The target was the small subunit of exodeoxyribonuclease 7, a bacterial enzyme that degrades single-stranded DNA. Its binding site was almost entirely helical, a long run of aliphatic and aromatic side chains interspersed with glutamates and arginines. All structures and binding outcomes described here were predicted by computation, and none was measured in an assay.

The target had the sequence: MASSKDQNCAERSSASENGTQFGDVAELTYEQARDQLIGVVQRLESGQAPLGETMALWERGEALAEHCSSWLDKAEKRIEDRLGSTVR

The starting design, a helical minibinder of 90 residues, had the sequence: MSPATRRRVAELTRELEANKAELVRLVRQLREAKRRGASAGEIRILELKILITFWEIMHILFQLLDAAGDEVRDIIAEAYNFAHRVYALA

Predicted structure:
């Protein structure tokens, strides 16, 4: 159930038990994070994951998406700076 | 532009066009799913796919800038503006 998972994750190991939320994700390059997110999405969409793994896949997918979004913000700024008035 | 750079630009441009087309398809799918009242999970899957495709486009544009700078400026500007316009419809 979501409440038991939430209680377990939130109290004891929001950062440490999974280790994979930000620590592992923070180590990934953009391309690695993107590729992992593609895999997560494909597995969720296919319905192949067991229920317990499905919750972990959603959590990891959101962490990967946040990591990629941070990179994207930087990449867009560089593109805008290089193109100037051509993009707005 | 060297032959190697020309080949890389051609490869990146092909990938760019494919991702632009995919972004349009995914945004249409998201809008249709919202109209059908699709589940939050289905909606989020489509949103993540759109995000990935949008990142791919921006990553390709960044690589184009690195590879050929001014020679691909119009291609980059057009695709950048296109991707943002389509993404805004999501």
């Amino acid at each position: 159930m979501a409440s038991s998972k939430d209680q377990n994750c939130a109290e004891r190991s929001s950062a440490s038990e999974n280790g994979t939320q930000f620590g592992d994700v923070a180590e990934l390059t953009y391309e690695q994070a993107r590729d992992q997110l593609i895999g997560v999405v494909q597995r969720l969409e296919s319905g192949q994951a067991p229920l317990g793994e499905t919750m972990a896949l959603w959590e990891r997918g959101e962490a990967l998406a946040e990591h990629c979004s941070s990179w994207l913000d930087k990449a867009e700024k560089r593109i805008e700076d290089r193109l100037g008035s051509t993009v707005r | 532009m060297s032959p190697a750079t020309r080949r890389r630009v051609a490869e990146l441009t092909r990938e760019l066009e494919a991702n632009k087309a995919e972004l349009v398809r995914l945004v249409r799918q998201l809008r249709e799913a919202k109209r059908r009242g699709a589940s939050a999970g289905e909606i989020r899957i489509l949103e993540l796919k759109i995000l990935i495709t949008f990142w791919e486009i921006m990553h390709i544009l960044f690589q184009l800038l690195d590879a050929a700078g001014d020679e691909v400026r119009d291609i980059i500007a057009e695709a950048y503006n296109f991707a943002h316009r389509v993404y805004a419809l999501a």

The binder's second helix supplied most of the starting interface. Its Ile45, Leu48, Ile52 and Trp55 lay against hydrophobic target residues, while its Arg44, Lys49 and Glu56 formed salt bridges with the target's Glu62, Glu45 and Arg34, respectively. The third helix met the target's C-terminal end. Each round made one or two swaps in the current lead, the best design up to that point, which at first was the starting design.

In the first round, the binding computed for threonine in place of Leu51, together with tyrosine in place of Leu65, was far weaker. Leu51 had only grazed the target's Ala65 and Ser69, and threonine kept no consistent contact, while position 65 rested on the target's Arg82 with either side chain. These small differences did not explain so large a loss. Threonine may have destabilized the helix, or the tyrosine ring may have fitted poorly, but the effects could not be separated.

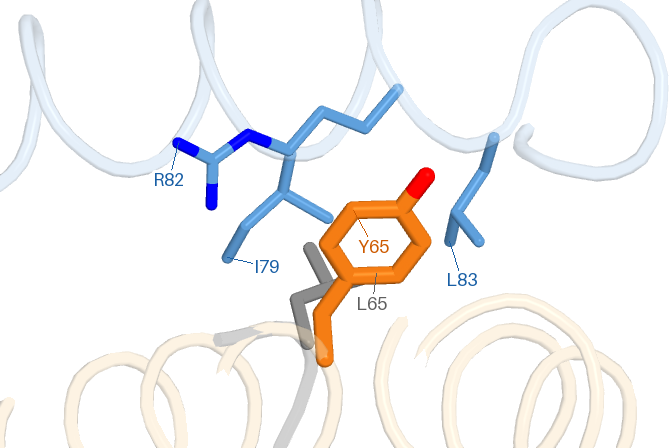
Tyrosine (orange, the new side chain) in place of Leu65 (gray, the old), with the target's Ile79, Arg82 and Leu83 in blue. Each close-up shows one of several predicted models, with close polar atoms joined by dashes; only those that persist from model to model count as bonds in the text.

Valine in place of Arg73 made no appreciable change in predicted binding. From the third helix, the arginine had hydrogen-bonded to the backbone of the target's Arg82 and Leu83 and leaned on Leu83, whereas valine scarcely reached either residue. The binder's Tyr80 meanwhile traded the target's Val87 for Leu83. The hydrogen bonds seemed dispensable, but without a gain the swap was not kept.

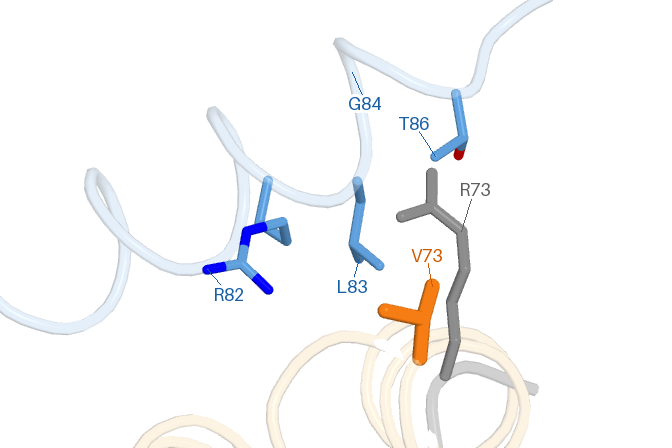
Valine in place of Arg73, beside the target's Arg82, Leu83, Gly84 and Thr86.

With proline introduced in place of Arg44 and asparagine in place of Asp66, the predicted affinity for the target fell. Proline still touched the target's Trp58 but could not form the salt bridge to Glu62. Asparagine brushed the target's Arg78 and Arg82, where aspartate had had no regular partner. The lost charge pair and proline's tendency to disrupt helices were plausible causes, although the asparagine could also have contributed.

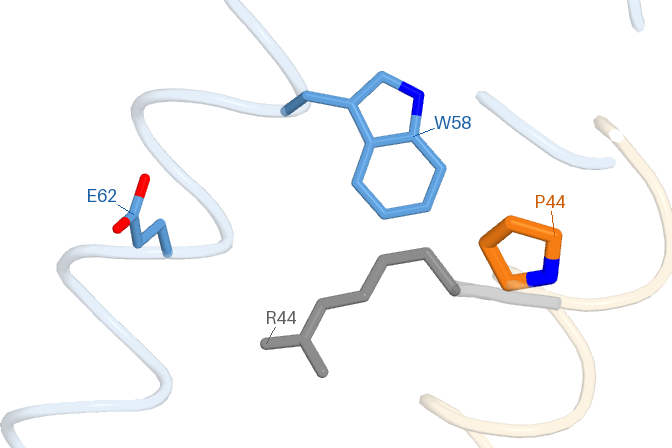
Proline in place of Arg44, with the target's Trp58 and Glu62.

The binding computed for threonine in place of Gly41 was essentially unaltered. This position, near the start of the second helix, made only glancing contact with the target's Trp58 both before and after, so the added side chain apparently found little to engage.

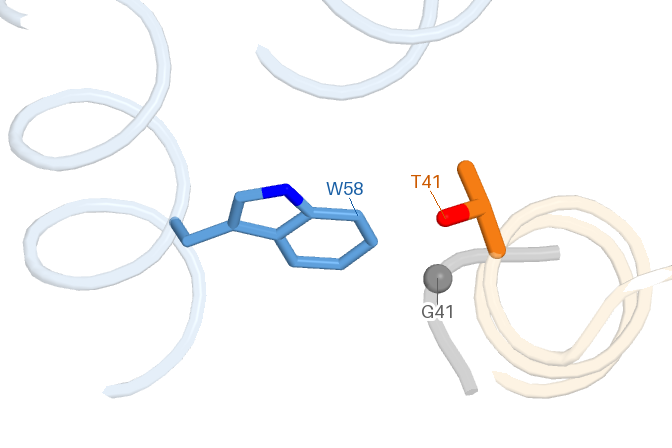
Threonine in place of Gly41, near the target's Trp58.

Serine in place of Gly41 gave a binder predicted to be about as good as the current lead. Like threonine, it stayed at the fringe of the target's Trp58. The position evidently accepted small polar residues without benefiting from them, and glycine was retained.

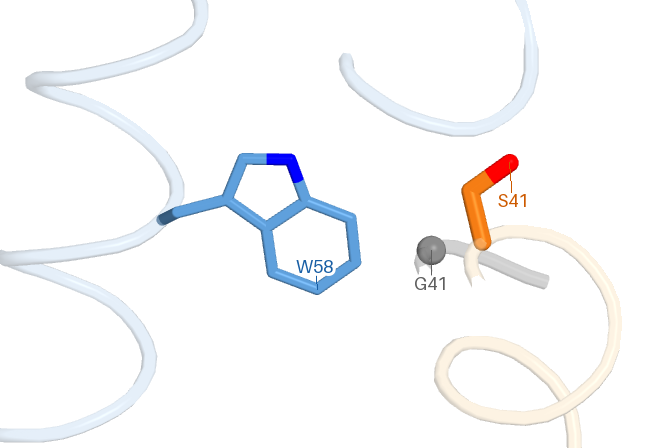
Serine in place of Gly41, near the target's Trp58.

When tyrosine was put in place of Arg73, the modelled affinity dropped. The hydrogen bonds to the target's backbone disappeared, the ring only skimmed the target's Arg82 and Thr86, and the binder's Tyr80 stopped packing against the target's Glu80. Since valine had given up the same hydrogen bonds without penalty, the cost more likely came from accommodating a bulky ring.

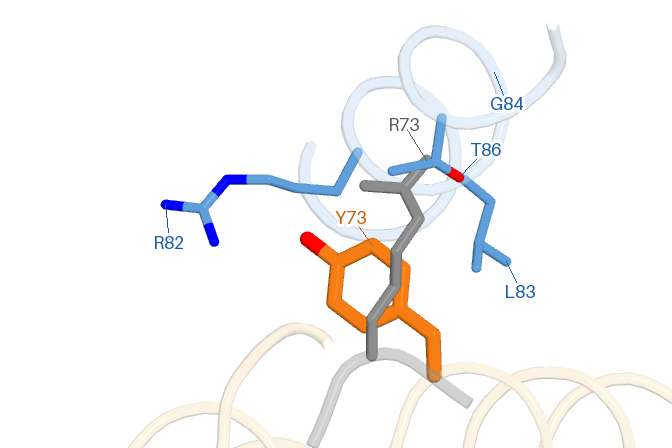
Tyrosine in place of Arg73, beside the target's Arg82, Leu83, Gly84 and Thr86.

For lysine in place of Arg44, combined with tyrosine in place of Arg73, the computed binding was weaker. Lysine stayed against the target's Trp58 but, despite its positive charge, made no salt bridge to Glu62. This time the tyrosine settled onto the target's Arg82, Leu83 and Thr86 and hydrogen-bonded to the Leu83 backbone, while the binder's Tyr80 shifted from Val87 to Leu83 of the target. These closer contacts did not rescue the design. Because tyrosine alone had already been unfavorable, the lysine's share of the loss was uncertain.

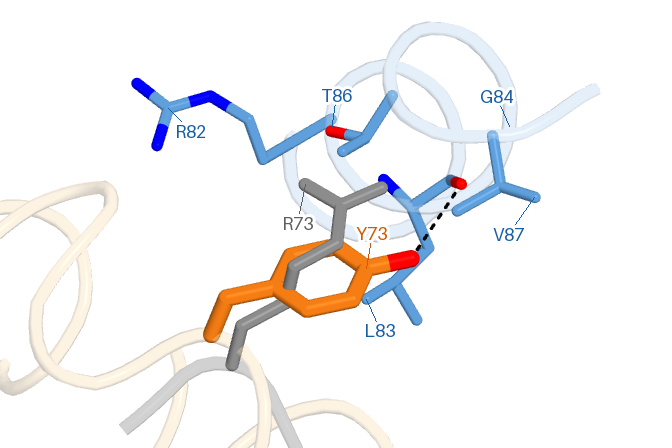
Tyrosine in place of Arg73, with the target's Arg82, Leu83, Gly84, Thr86 and Val87.

Isoleucine in place of Leu65, together with arginine in place of Asp70, produced a better predicted binder. Isoleucine kept the contact with the target's Arg82 and also reached Ile79, whereas position 70 had no lasting contact with either residue in place. The binder's Met58 also came against the target's Ile79, although Arg73 lost its hydrogen bond to the target's Arg82 and Tyr80 left the target's Val87. Fuller burial of the hydrophobic Ile79 was a reasonable explanation, but neither swap was tested alone. Both were carried forward in the new lead.

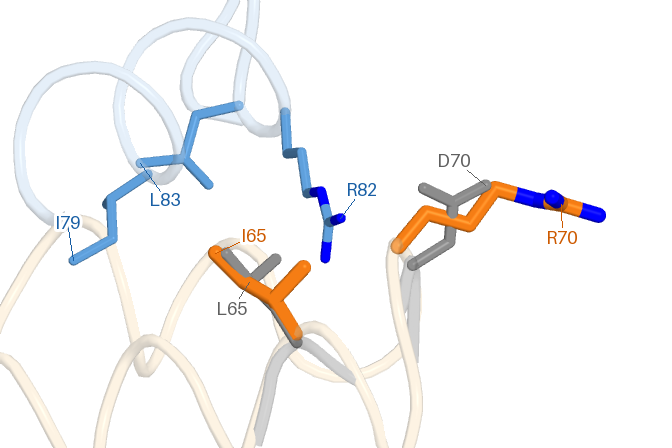
Isoleucine in place of Leu65 and arginine in place of Asp70, with the target's Ile79, Arg82 and Leu83.

With methionine introduced in place of Ile45, the predicted affinity fell sharply. Isoleucine had sat against the target's Leu44, Glu45 and Trp58. Methionine kept these partners and added Val41, and the binder's Leu48 gained contact with the target's Trp58. Farther along the helix, however, the binder's Met58 lost the target's Glu76 and Ile79. The longer, more flexible side chain may have changed how the whole helix was seated, so that local gains came at a distant cost.

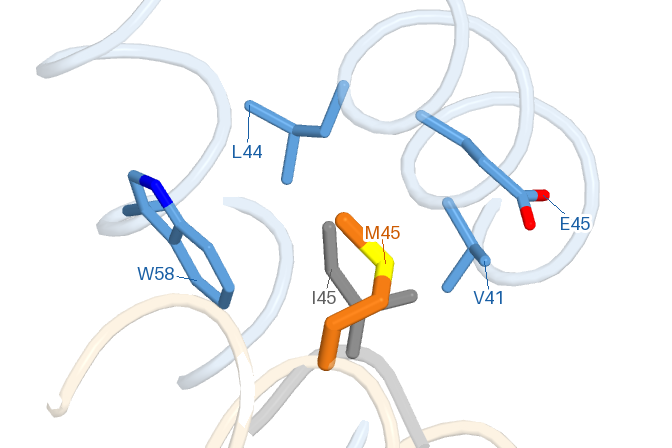
Methionine in place of Ile45, among the target's Val41, Leu44, Glu45 and Trp58.

The binding computed for histidine in place of Met58 was tighter. Histidine preserved the methionine's contacts with the target's Leu72, Glu76 and Ile79, added packing against Trp71, and formed a hydrogen bond to Glu76. A flat ring bearing polar nitrogens probably suited this patch, where aromatic and aliphatic surface adjoined a carboxylate. The variant became the current lead.

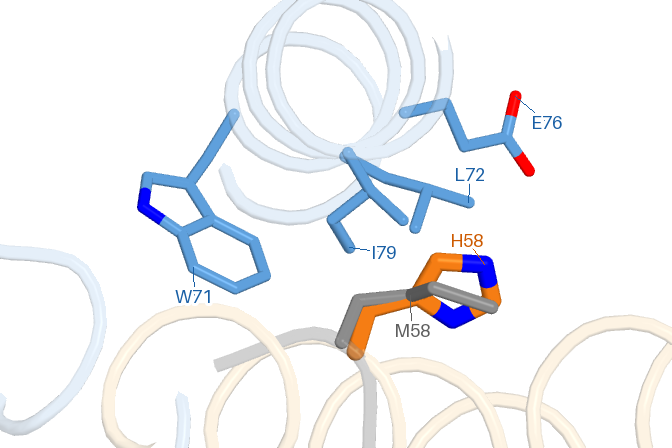
Histidine in place of Met58, among the target's Trp71, Leu72, Glu76 and Ile79.

Phenylalanine in place of His59, paired with glutamate in place of Arg70, brought no real change in predicted binding. Phenylalanine lay against the target's Tyr30, Glu31 and Trp71 just as histidine had, and position 70 remained out of regular contact. One ring seemed able to stand in for the other, with the charge at position 70 mattering little, though opposing effects could not be excluded. Neither swap was kept.

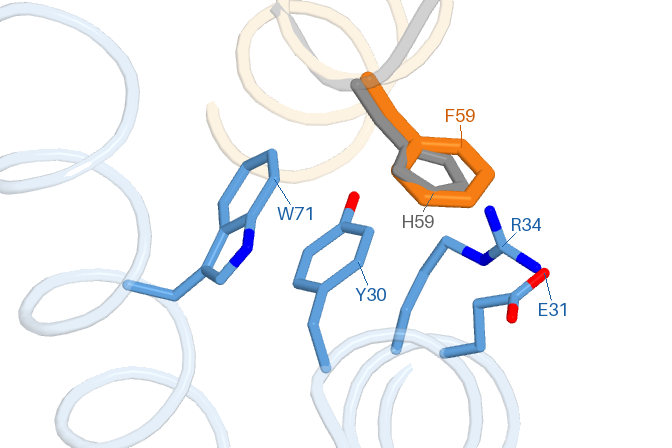
Phenylalanine in place of His59, with the target's Tyr30, Glu31, Arg34 and Trp71.

Once glutamate was introduced in place of Lys49, the expected affinity declined. Contact with the target's Val41 survived, but the salt bridge to Glu45 gave way to a close approach of negative charges. A backbone hydrogen bond between the binder's Glu56 and the target's Tyr30 was also lost. Turning an attraction into a repulsion was the most direct explanation.

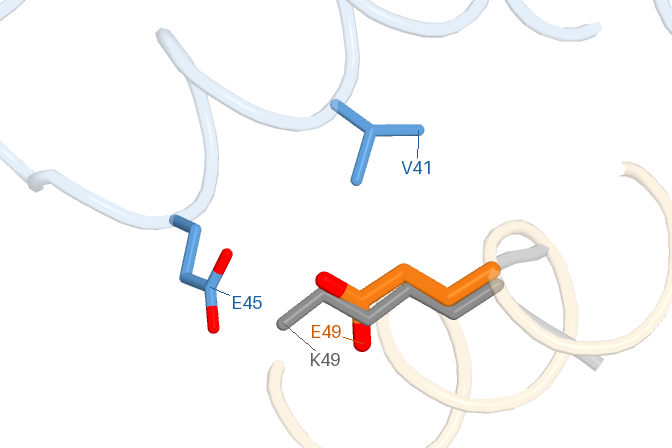
Glutamate in place of Lys49, beside the target's Val41 and Glu45.

For leucine in place of Arg44 together with lysine in place of Ile65, the computed binding was far weaker. The binder could not be placed reliably on the target, so the new contacts were unknown. In the current lead, Arg44 had engaged the target's Trp58 and Glu62, and Ile65 the target's Ile79 and Arg82. Leucine could not supply a salt bridge, and lysine would have brought positive charge toward a hydrophobic residue and an arginine. Either end of the interface, or both, might have suffered.

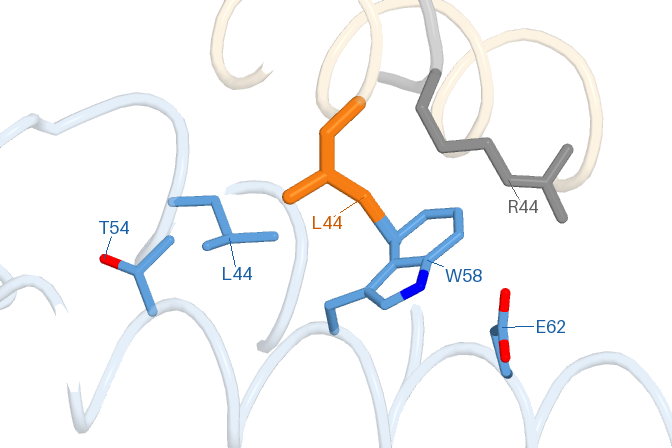
Leucine in place of Arg44, with the target's Leu44, Thr54, Trp58 and Glu62.

Lysine in place of His59 left predicted binding much as it was. Lysine remained against the target's Tyr30 and Trp71 and replaced the packing against Glu31 with a salt bridge. The new charge pair may only have repaid the cost of ordering and partly desolvating a flexible side chain. Histidine stayed in the current lead.

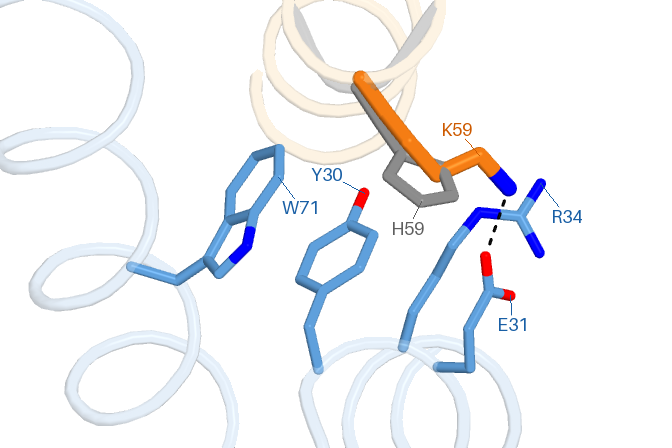
Lysine in place of His59, with the target's Tyr30, Glu31, Arg34 and Trp71.

With leucine introduced in place of Phe62, the modelled affinity rose. Phenylalanine had rested only on the target's Arg78, whereas leucine also reached Ala75 and Ile79. The smaller, branched side chain presumably nested more closely against the target helix, in the space left by the short alanine. This swap was carried into the current lead.

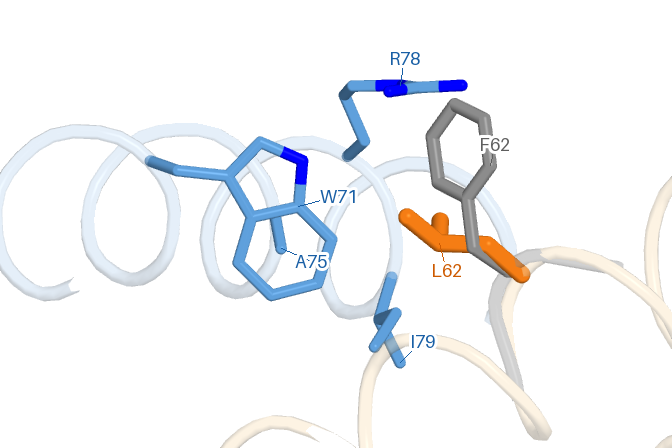
Leucine in place of Phe62, among the target's Trp71, Ala75, Arg78 and Ile79.

Lysine in place of His59 was then tried on this updated lead, and the computed binding was practically unchanged. Lysine again formed a salt bridge to the target's Glu31, this time while keeping all of histidine's packing against Tyr30, Glu31 and Trp71. Histidine, phenylalanine and lysine had each covered the target's aromatic residues here, which may have mattered more than charge. The swap was not adopted.

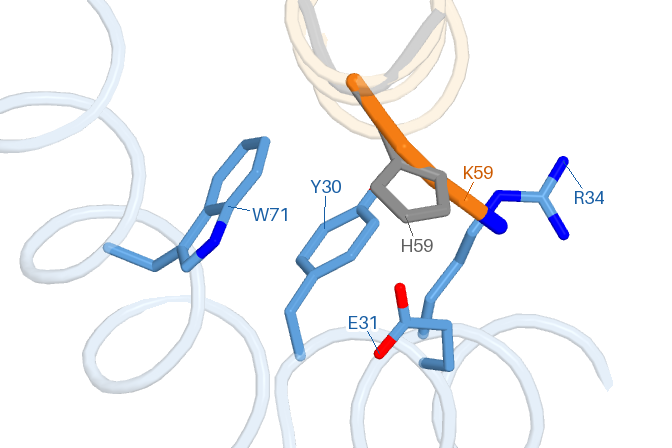
Lysine in place of His59, beside the target's Tyr30, Glu31, Arg34 and Trp71.

Isoleucine in place of Leu62 yielded a binder predicted to be about equal to the current lead, so leucine remained. Isoleucine gave up the target's Arg78 but held on to Ala75 and Ile79. Together with the poorer result for phenylalanine, which had touched only Arg78, this suggested that the hydrophobic residues were the important partners at this position.

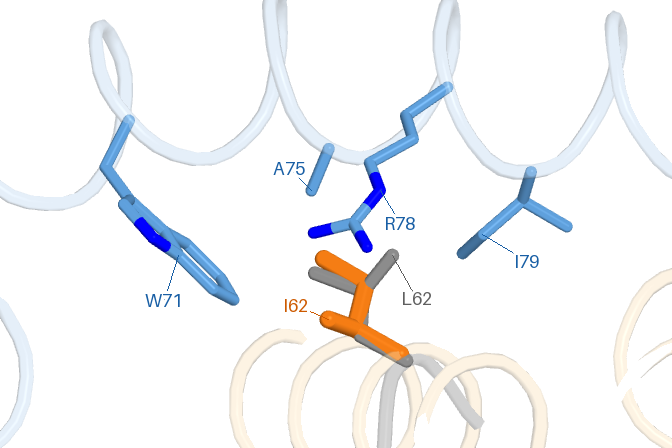
Isoleucine in place of Leu62, among the target's Trp71, Ala75, Arg78 and Ile79.

With alanine introduced in place of Tyr80, the predicted affinity held steady. Tyrosine had covered the target's Glu76, Ile79 and Glu80 and hydrogen-bonded to Glu80, and alanine replaced none of this. The binder's His58 and His84 also lost their packing against the target's Ile79 and Glu76, respectively. In exchange, His58 recovered a hydrogen bond to the target's Glu76 that had lapsed in the current lead, Ile65 reached the target's Leu83, and Asp66 formed a salt bridge with the target's Arg82. These adjustments may have offset the missing ring. The swap was not retained.

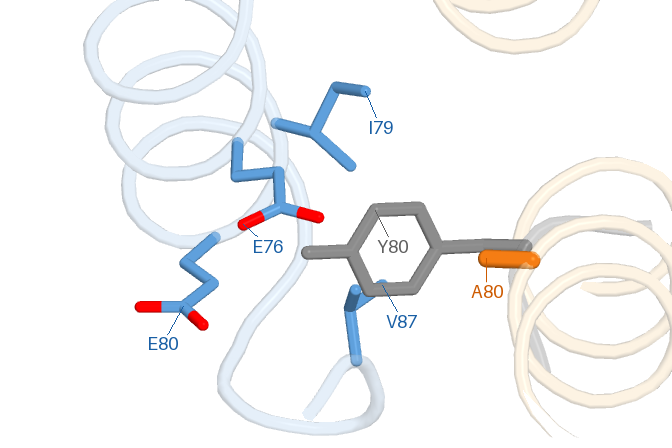
Alanine in place of Tyr80, with the target's Glu76, Ile79, Glu80 and Val87.

The best design overall thus carried histidine in place of Met58, leucine in place of Phe62, isoleucine in place of Leu65 and arginine in place of Asp70. It was predicted to bind far better than the starting design, and its interface was modelled with confidence.

Its sequence was: MSPATRRRVAELTRELEANKAELVRLVRQLREAKRRGASAGEIRILELKILITFWEIHHILLQLIDAAGREVRDIIAEAYNFAHRVYALA

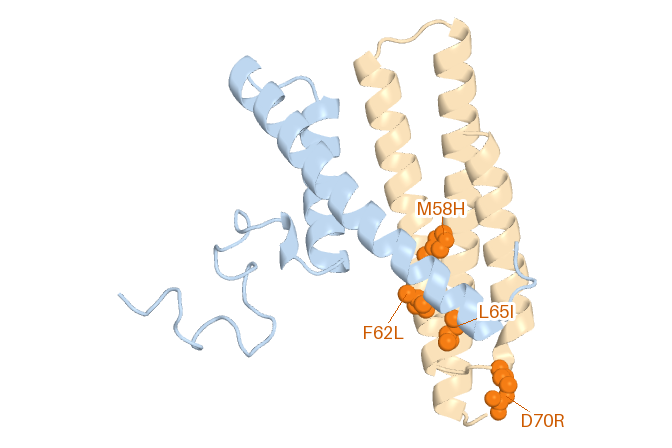
The whole final complex, with the target in pale blue, the binder in pale orange and the side chains that differ from the starting design as orange spheres.

Taken together, the predictions favored a binder that laid a long hydrophobic helical face along the target, bordered by complementary charges. Ile45, Leu48 and Ile52 covered the target's surface from Leu37 to Leu44, Phe54 met the target's Leu72, and Trp55 spanned the target's Tyr30, Leu37 and the stretch from Ala65 to Leu72, although of these binder positions only 45 was varied. Arg44, Lys49 and Glu56 supplied the charges matching the target's Glu62, Glu45 and Arg34. Every improvement involved the patch around the target's Ile79, where the preferred designs had histidine at binder position 58, leucine or isoleucine at 62, and isoleucine at 65. Binder positions 41, 59, 70 and 80 tolerated the alternatives tried, and position 73 accepted valine as well as arginine.

The predictions disfavored methionine at binder position 45, a negative charge at 49 and tyrosine at 73. They also went against every design that gave up Arg44, put threonine at 51, or placed tyrosine or lysine at 65, though that evidence came only from paired swaps. Added contacts alone did not ensure a gain, and the models generally preferred compact side chains that fitted the target's hydrophobic surface while leaving the flanking salt bridges intact.